The target is a mycothiol-dependent maleylpyruvate isomerase metal-binding domain-containing protein from Chloroflexota: MTTTPIQTELLAALEQERITLSDLLPRFSDEQWRANTRSDGWTVHDIAMHIADSSYGLSLIILGEVQPNLPVNPETGWMDVDDLNEQRRQKNAALDRDKVMQRVTGSFDHARRAIEHTDDLDAPGPLGPSRTKRSWLQQIVSHVESHRQELEELIEQP

The starting design is an 88-residue minibinder: MDLFAEKDRLVRDGVGTVSRDRARELLLAALELPIRSDGFVMPPGSDSVASSASELKAMLREIAETSDDTDELARALLVAVKAARRAQ

In silico complex, binder last:
């Protein structure tokens, strides 16, 4: 089975993020894990678990194994994944660090599978015809990269 | 102008308590603020997804410039202010 150039590039980028996170996440002390926050109050724990949740969920949606179910915000009437992310953050707050690390590792396996096994990259993606499957696969990788950069800022906090 | 207080009032009192021209004015003002959007946002009945702060601003600005629907303008205003609050 032939992997296209973009799939090869995405797999390499994803693997680099996996390696970087594998080196970075253990460097946080237990205190930093729960106390270091970005400006909106999300901790290292929250960010790491969000990487895992979003990579896992979007990968399964792109693969067609889970149907998207985006919550409608009752105040605005718009579909808004930020509301889901806050619910997941609260639900996951009690997970210990070892469990979060396992979820991060597993999410990379699912993201790799999604990149490897999605064919017809120019077909419409799972969340409407405005974006292709290729665009959503690119989003998985860029989302990990963005949050990894946040974690790099947080490791520098005293 | 206190856009965050107006959002809270509209949530409390209903989007029907703002006029079309006022909603447009407030939405345009809100678009001058920094915003944060980490997730995906979709208008009701749309096939379009905003997946970044810049895509969200573009979508909201299109609504501000082309809509004559008061309900649409007011709800877009709530989205804009919600995203701006996240950037604080």
């Amino acid at each position: 089975m032939t992997t296209t150039p973009i799939q090869t590039e995405l797999l390499a980028a994803l693997e680099q993020e996996r390696i970087t996170l594998s080196d970075l996440l253990p460097r946080f002390s237990d205190e930093q894990w729960r106390a270091n926050t970005r400006s909106d109050g999300w901790t290292v724990h929250d960010i790491a678990m969000h990487i895992a949740d979003s990579s896992y969920g979007l990968s399964l949606i792109i693969l067609g194994e889970v149907q998207p179910n985006l919550p409608v915000n009752p105040e605005t009437g718009w579909m808004d994944v930020d509301d889901l992310n806050e619910q997941r953050r609260q639900k996951n707050a009690a997970l210990d660090r070892d469990k979060v690390m396992q979820r991060v590792t597993g999410s990379f396996d699912h993201a790799r599978r999604a990149i490897e096994h999605t064919d017809d990259l120019d077909a419409p993606g799972p969340l409407g015809p405005s974006r292709t499957k290729r665009s959503w696969l690119q989003q998985i990788v860029s989302h990990v990269e963005s949050h990894r950069q946040e974690l790099e800022e947080l490791i520098e906090q005293p | 102008m206190d856009l965050f207080a107006e959002k809270d009032r509209l949530v409390r009192d209903g989007v029907g308590t703002v006029s079309r021209d006022r909603a447009r004015e407030l939405l345009l003002a809100a678009l001058e603020l920094p915003i944060r959007s980490d997730g995906f946002v979709m208008p009701p009945g749309s096939d379009s997804v905003a997946s970044s702060a810049s895509e969200l601003k573009a979508m909201l600005r299109e609504i501000a410039e082309t809509s004559d629907d008061t309900d649409e303008l007011a709800r877009a205003l709530l989205v804009a202010v919600k995203a701006a609050r996240r950037a604080q």

The site combines two target loops with neighboring helices. One loop presents Trp78, which the binder surrounds with nonpolar residues, including Val41, Pro43, Pro44, Leu60, Ile63 and Val79. The other, from Leu127 to Arg131, meets a long binder loop that also touches target Trp136. Binder lysines and arginines pair with the target's Glu75, Asp80, Asp82, Asp83 and Glu150. All structures and effects described here are computed, and none is measured by experiment.

The first variant, G39Y, leaves predicted affinity about the same. In the binder's long loop, Gly39 makes a backbone hydrogen bond to target Asp82, whereas tyrosine rests against Asp80 and Asp82. The added packing may simply offset the lost bond, and the starting sequence remains the working design.

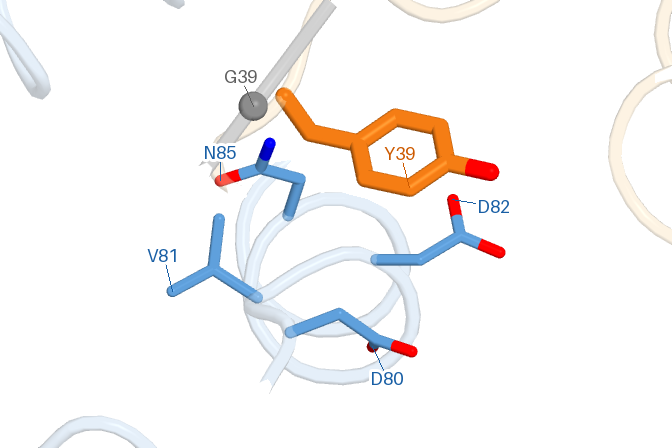
G39Y beside target Asp80, Val81, Asp82 and Asn85, with the old side chain in gray, the new one in orange and target residues in blue. Only one of the repeated predictions is pictured each time, with dashes for its possible hydrogen bonds; the text follows the consensus of the predictions, so the two can differ.

S52T is level with the working design by the score and is not kept. Neither serine nor threonine at this loop position makes a lasting contact with the target, so the extra methyl group appears to have little to act on.

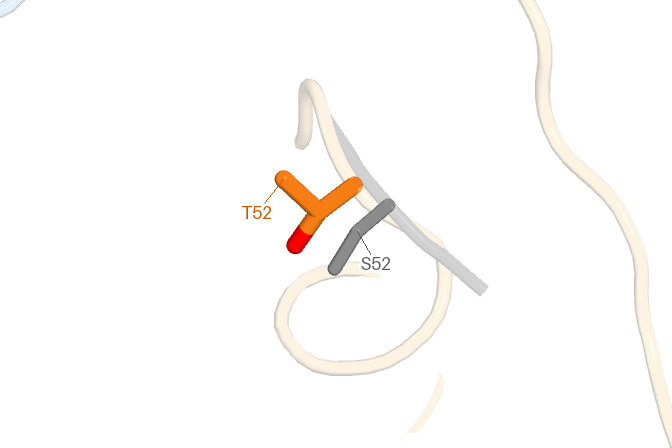
S52T, with no target residue close enough to be drawn.

R36E brings neither a predicted gain nor a loss. Binder loop residue Arg36 forms a salt bridge with target Glu150 but also lies near the positive charge of target Arg38. Glutamate engages neither. Removing an attraction and a repulsion together may balance out, and the change is set aside.

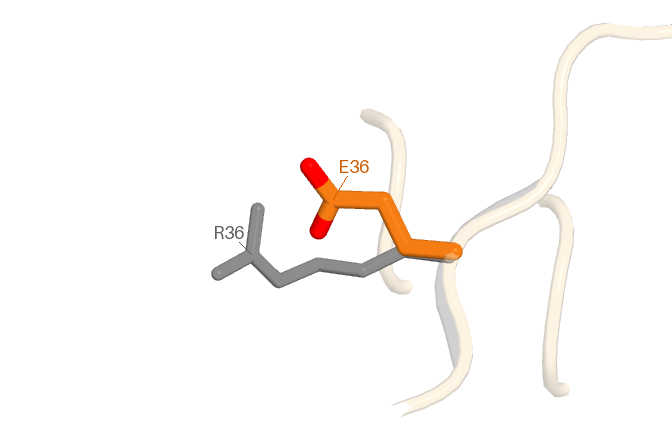
R36E, with the old binder laid onto the new pose and no target residue near enough to show.

With R75L, predicted affinity is essentially unchanged. Arg75, in binder helix 4, lies against target Thr76 and donates a hydrogen bond to the backbone of target Glu75. Leucine preserves only the packing, which suggests that the bond contributes little. The working design keeps arginine.

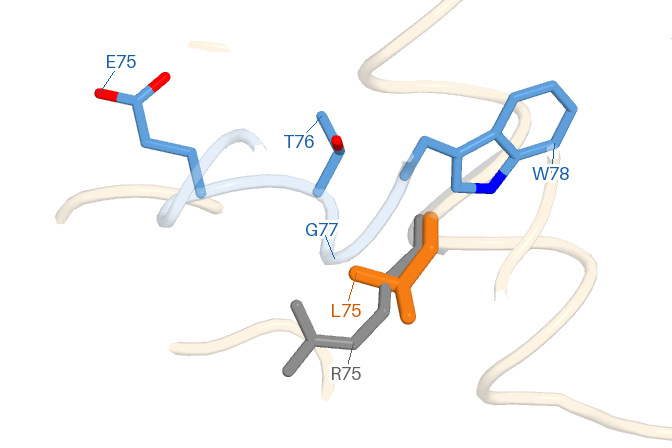
R75L beside target Glu75, Thr76, Gly77 and Trp78.

R75K+R86K is a comparable predicted binder and is not adopted. Both changes in helix 4 conserve positive charge. Binder Lys75 still touches target Thr76, while Lys86 gives up arginine's salt bridges to target Asp82 and Asp83 and only grazes Asp82. These ion pairs near the binder's end seem dispensable, as is common where water competes for the charges.

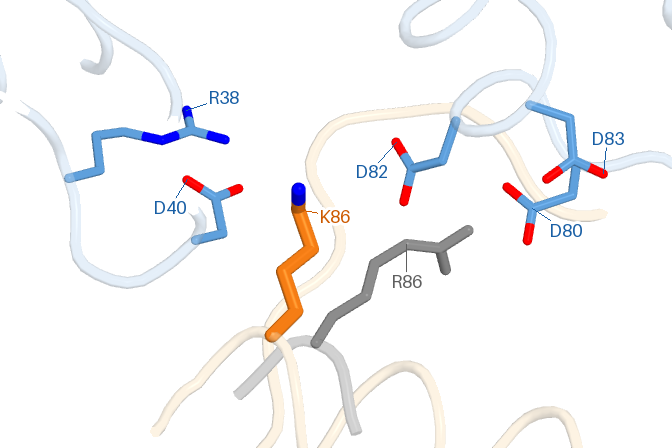
R86K with target Arg38, Asp40, Asp80, Asp82 and Asp83.

S51G gives a predicted gain. Serine in the binder loop forms a hydrogen bond to target Arg131; glycine instead bonds through its backbone to Gln139 on a target helix. Glycine allows close approaches and backbone angles that other residues resist, which may let the loop settle more favorably. This variant becomes the working design.

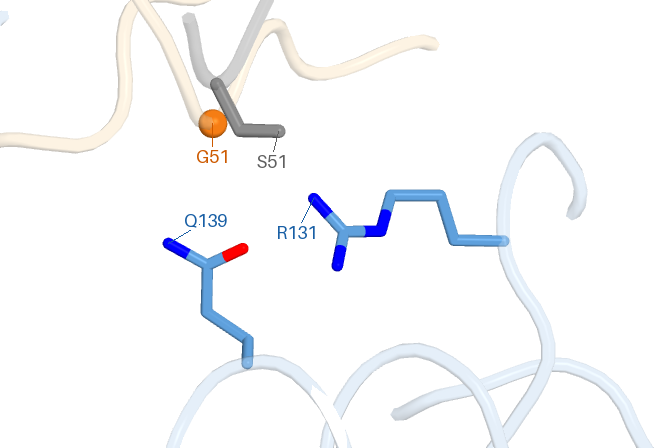
S51G with target Arg131 and Gln139.

R36M+F40P is a far better predicted binder. Binder Met36 only brushes target Glu150 and removes the positive charge near target Arg38. Further along the loop, Pro40 retains phenylalanine's packing against target Leu70, Val81 and Trp136, exchanges Leu58 for Leu127, and loses a backbone hydrogen bond with Val81. Between the changes, binder Asp38 leaves its salt bridge with target Arg38 and forms hydrogen bonds to target His50, His143 and His147.

Proline restricts the backbone, and the altered loop may hold the carboxylate where the histidines can reach it. Neither change is tested alone, however, so the credit belongs to the pair. Both are carried forward.

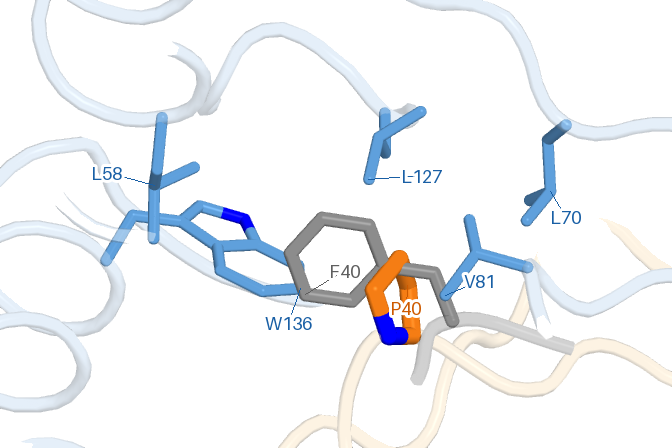
F40P among target Leu58, Leu70, Val81, Leu127 and Trp136.

S52N+R75M makes no appreciable difference to the score. Binder Asn52 loses serine's marginal contact with target Gln139, and Met75 stays against target Thr76 without the hydrogen bond that arginine now makes to that residue's backbone. Elsewhere, new loop hydrogen bonds to target Asp82 may compensate for lost contacts, including its salt bridge with binder Lys82. Neither change is retained.

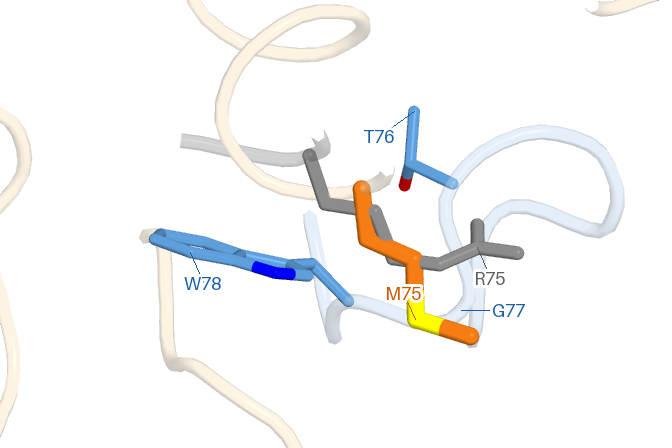
R75M beside target Thr76, Gly77 and Trp78.

L60Y causes a large predicted loss and is rejected. Leu60, in binder helix 3, belongs to the nonpolar pocket around target Trp78. The variant cannot be placed reliably on the target, so its contacts are unknown. A plausible explanation is that tyrosine's larger ring and polar hydroxyl do not fit a space suited to leucine.

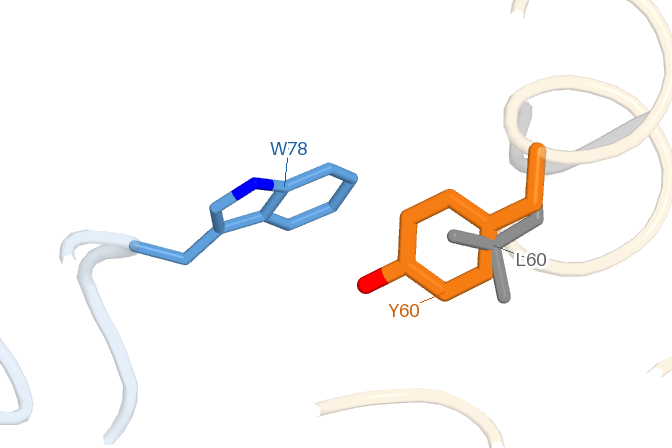
L60Y near target Trp78, with the variant laid onto the earlier design's pose.

Predicted affinity is much lower for L78I+R85T, and both helix 4 changes are discarded. Binder Ile78 touches target Thr76 just as leucine does, and position 85 has no stable target contact before or after. Other contacts shift, with binder Lys7 losing target Glu75 and binder Met42 losing target Leu70, but the local contacts do not explain so large an effect. Both new residues branch at the beta carbon, which could make the helix less favorable.

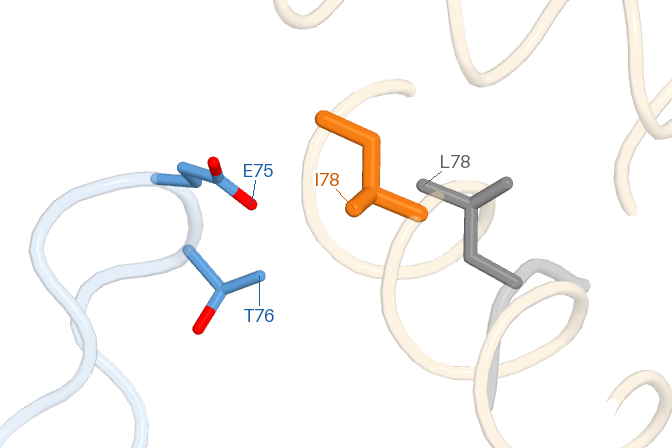
L78I beside target Glu75 and Thr76.

V49A+D71E is superior by the score. Binder Val49 lies against target Leu127, Arg131 and Trp136, with a backbone hydrogen bond to Ser130. Alanine keeps the Trp136 contact and bonds backbone to backbone with Leu127, while neighboring binder Ser48 gains packing against target Gly128 and Ser130 and a hydrogen bond to the latter's backbone. The smaller side chain may let the loops fit together more closely. Position 71, in binder helix 4, has no steady contact in either form, although an indirect contribution cannot be excluded. Both changes enter the working design.

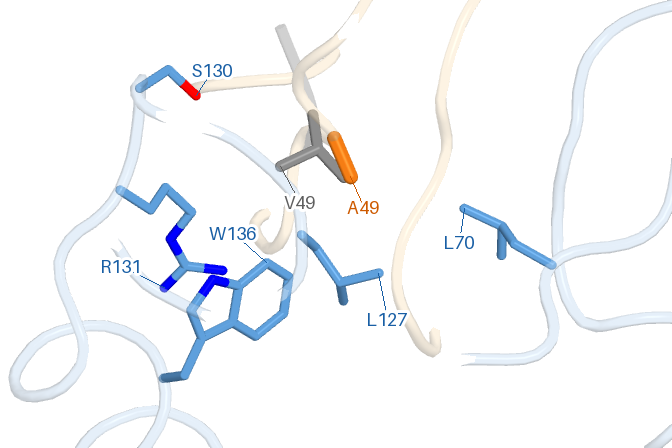
V49A with target Leu70, Leu127, Ser130, Arg131 and Trp136.

G39S is a poorer predicted binder. Glycine and serine both make only glancing contact with target Val81 and Gln139, but adjacent binder Asp38 loses its hydrogen bonds to target His50 and His143. Tyrosine is tolerated at position 39 in the starting design, where Asp38 does not engage the histidines, so the preference for glycine may be specific to the rearranged loop. Glycine stays.

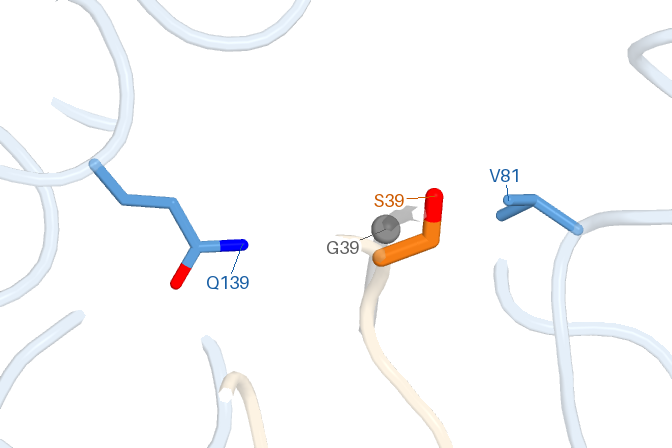
G39S near target Val81 and Gln139.

R75Y+L78R is far inferior by the score and is dropped. Binder Tyr75 trades arginine's hydrogen bond to the target backbone for one to Asp80 and touches both Thr76 and Trp78. Binder Arg78, however, loses leucine's contact with target Thr76, and binder Lys7 and Val11 disengage from target Glu75. Since position 75 accepts several other residues and both variants that replace Leu78 fare badly, the lost leucine is the likelier cause, though no variant isolates it.

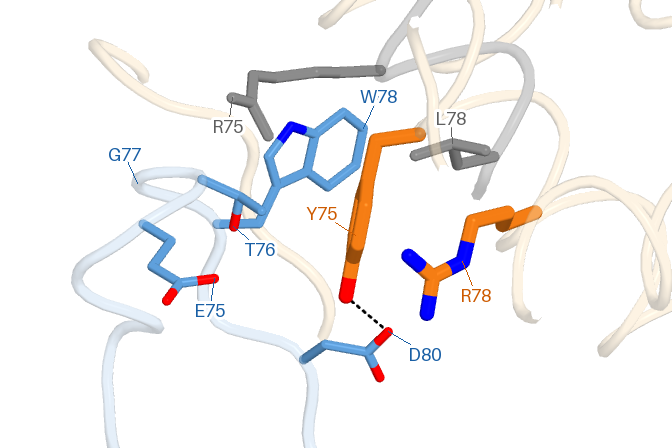
R75Y+L78R with target Glu75, Thr76, Gly77, Trp78 and Asp80.

For K7N, predicted affinity holds about steady. Asparagine in binder helix 1 gives up lysine's salt bridge to target Glu75, and binder Val11 also loses touch with that residue. These contacts therefore seem unlikely to account on their own for the large losses in the variants at binder position 78. The working design is unchanged.

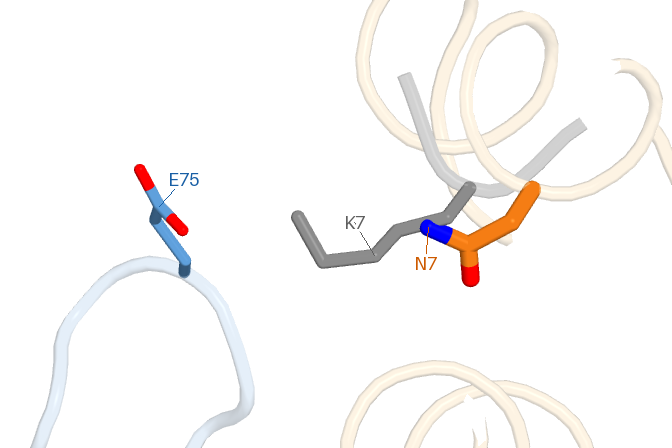
K7N near target Glu75.

K7H is neutral by the score and is not taken up. Histidine only skims target Glu75 where lysine forms a salt bridge, further evidence that this ion pair adds little.

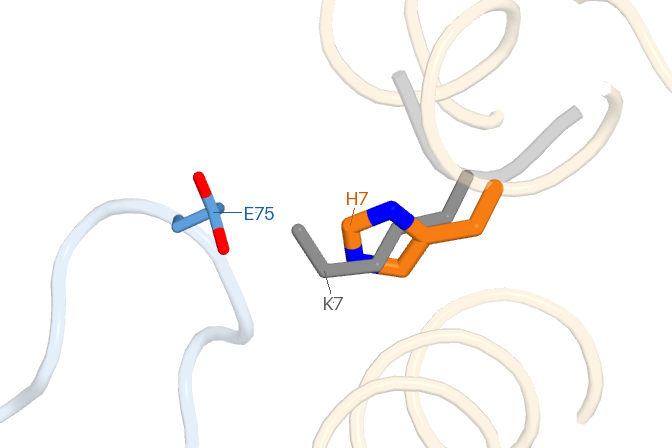
K7H near target Glu75.

D38M+R75N produces a large predicted loss and is not kept. No dependable bound structure emerges for comparison. In the working design, binder Asp38 bonds to target His50, His143 and His147, and binder Arg75 to the backbone of target Thr76. Methionine cannot reproduce a carboxylate's hydrogen bonding, which makes D38M the stronger suspect, but asparagine is a poor helix former and may also contribute.

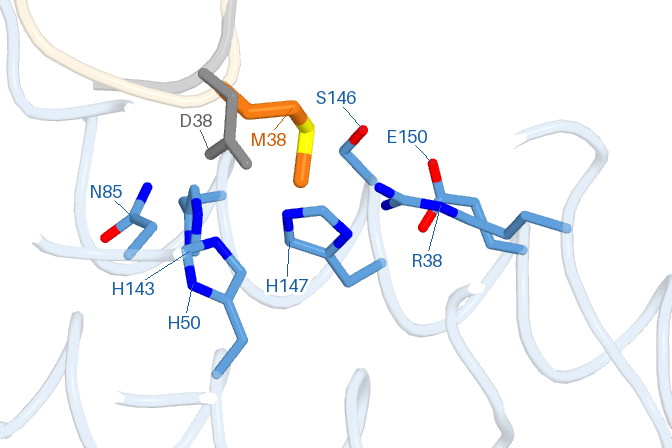
D38M with target Arg38, His50, His143, His147 and their neighbors, the variant laid onto the earlier design's pose.

The best design overall carries R36M+F40P+V49A+S51G+D71E. It is a far better predicted binder than the starting design, and its interface is modelled with confidence. Its sequence is: MDLFAEKDRLVRDGVGTVSRDRARELLLAALELPIMSDGPVMPPGSDSAAGSASELKAMLREIAETSDDTEELARALLVAVKAARRAQ

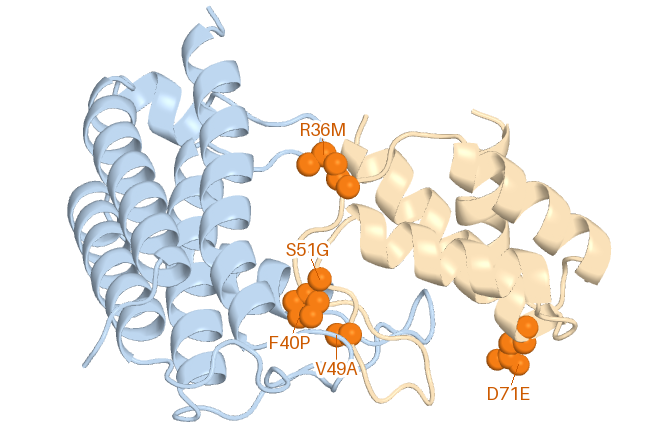
The whole final complex, with the target in pale blue, the binder in pale orange and side chains that differ from the start as orange spheres.

Against this target, the predictions favor a snug nonpolar pocket joined to a closely fitting loop. Binder Val41, Pro43, Pro44, Leu56, Leu60, Ile63 and Val79 enclose target Trp78, while binder Leu78 rests against target Thr76. In the binder loop, the favored arrangement has aspartate at 38 facing the target histidines, glycine at 39, and proline at 40, together with uncharged methionine at 36. Binder Met42 pairs its backbone with target Met79, and small residues at 49 and 51 accompany backbone hydrogen bonds to target Leu127 and Gln139.

Binder positions 7, 52, 75 and 86 can give up polar contacts or take other side chains at little predicted cost. The predictions argue against a bulky polar ring at 60 and against serine at 39 once the histidines are engaged. Less certainly, because the evidence comes from paired changes, they also argue against replacing binder Asp38 or Leu78.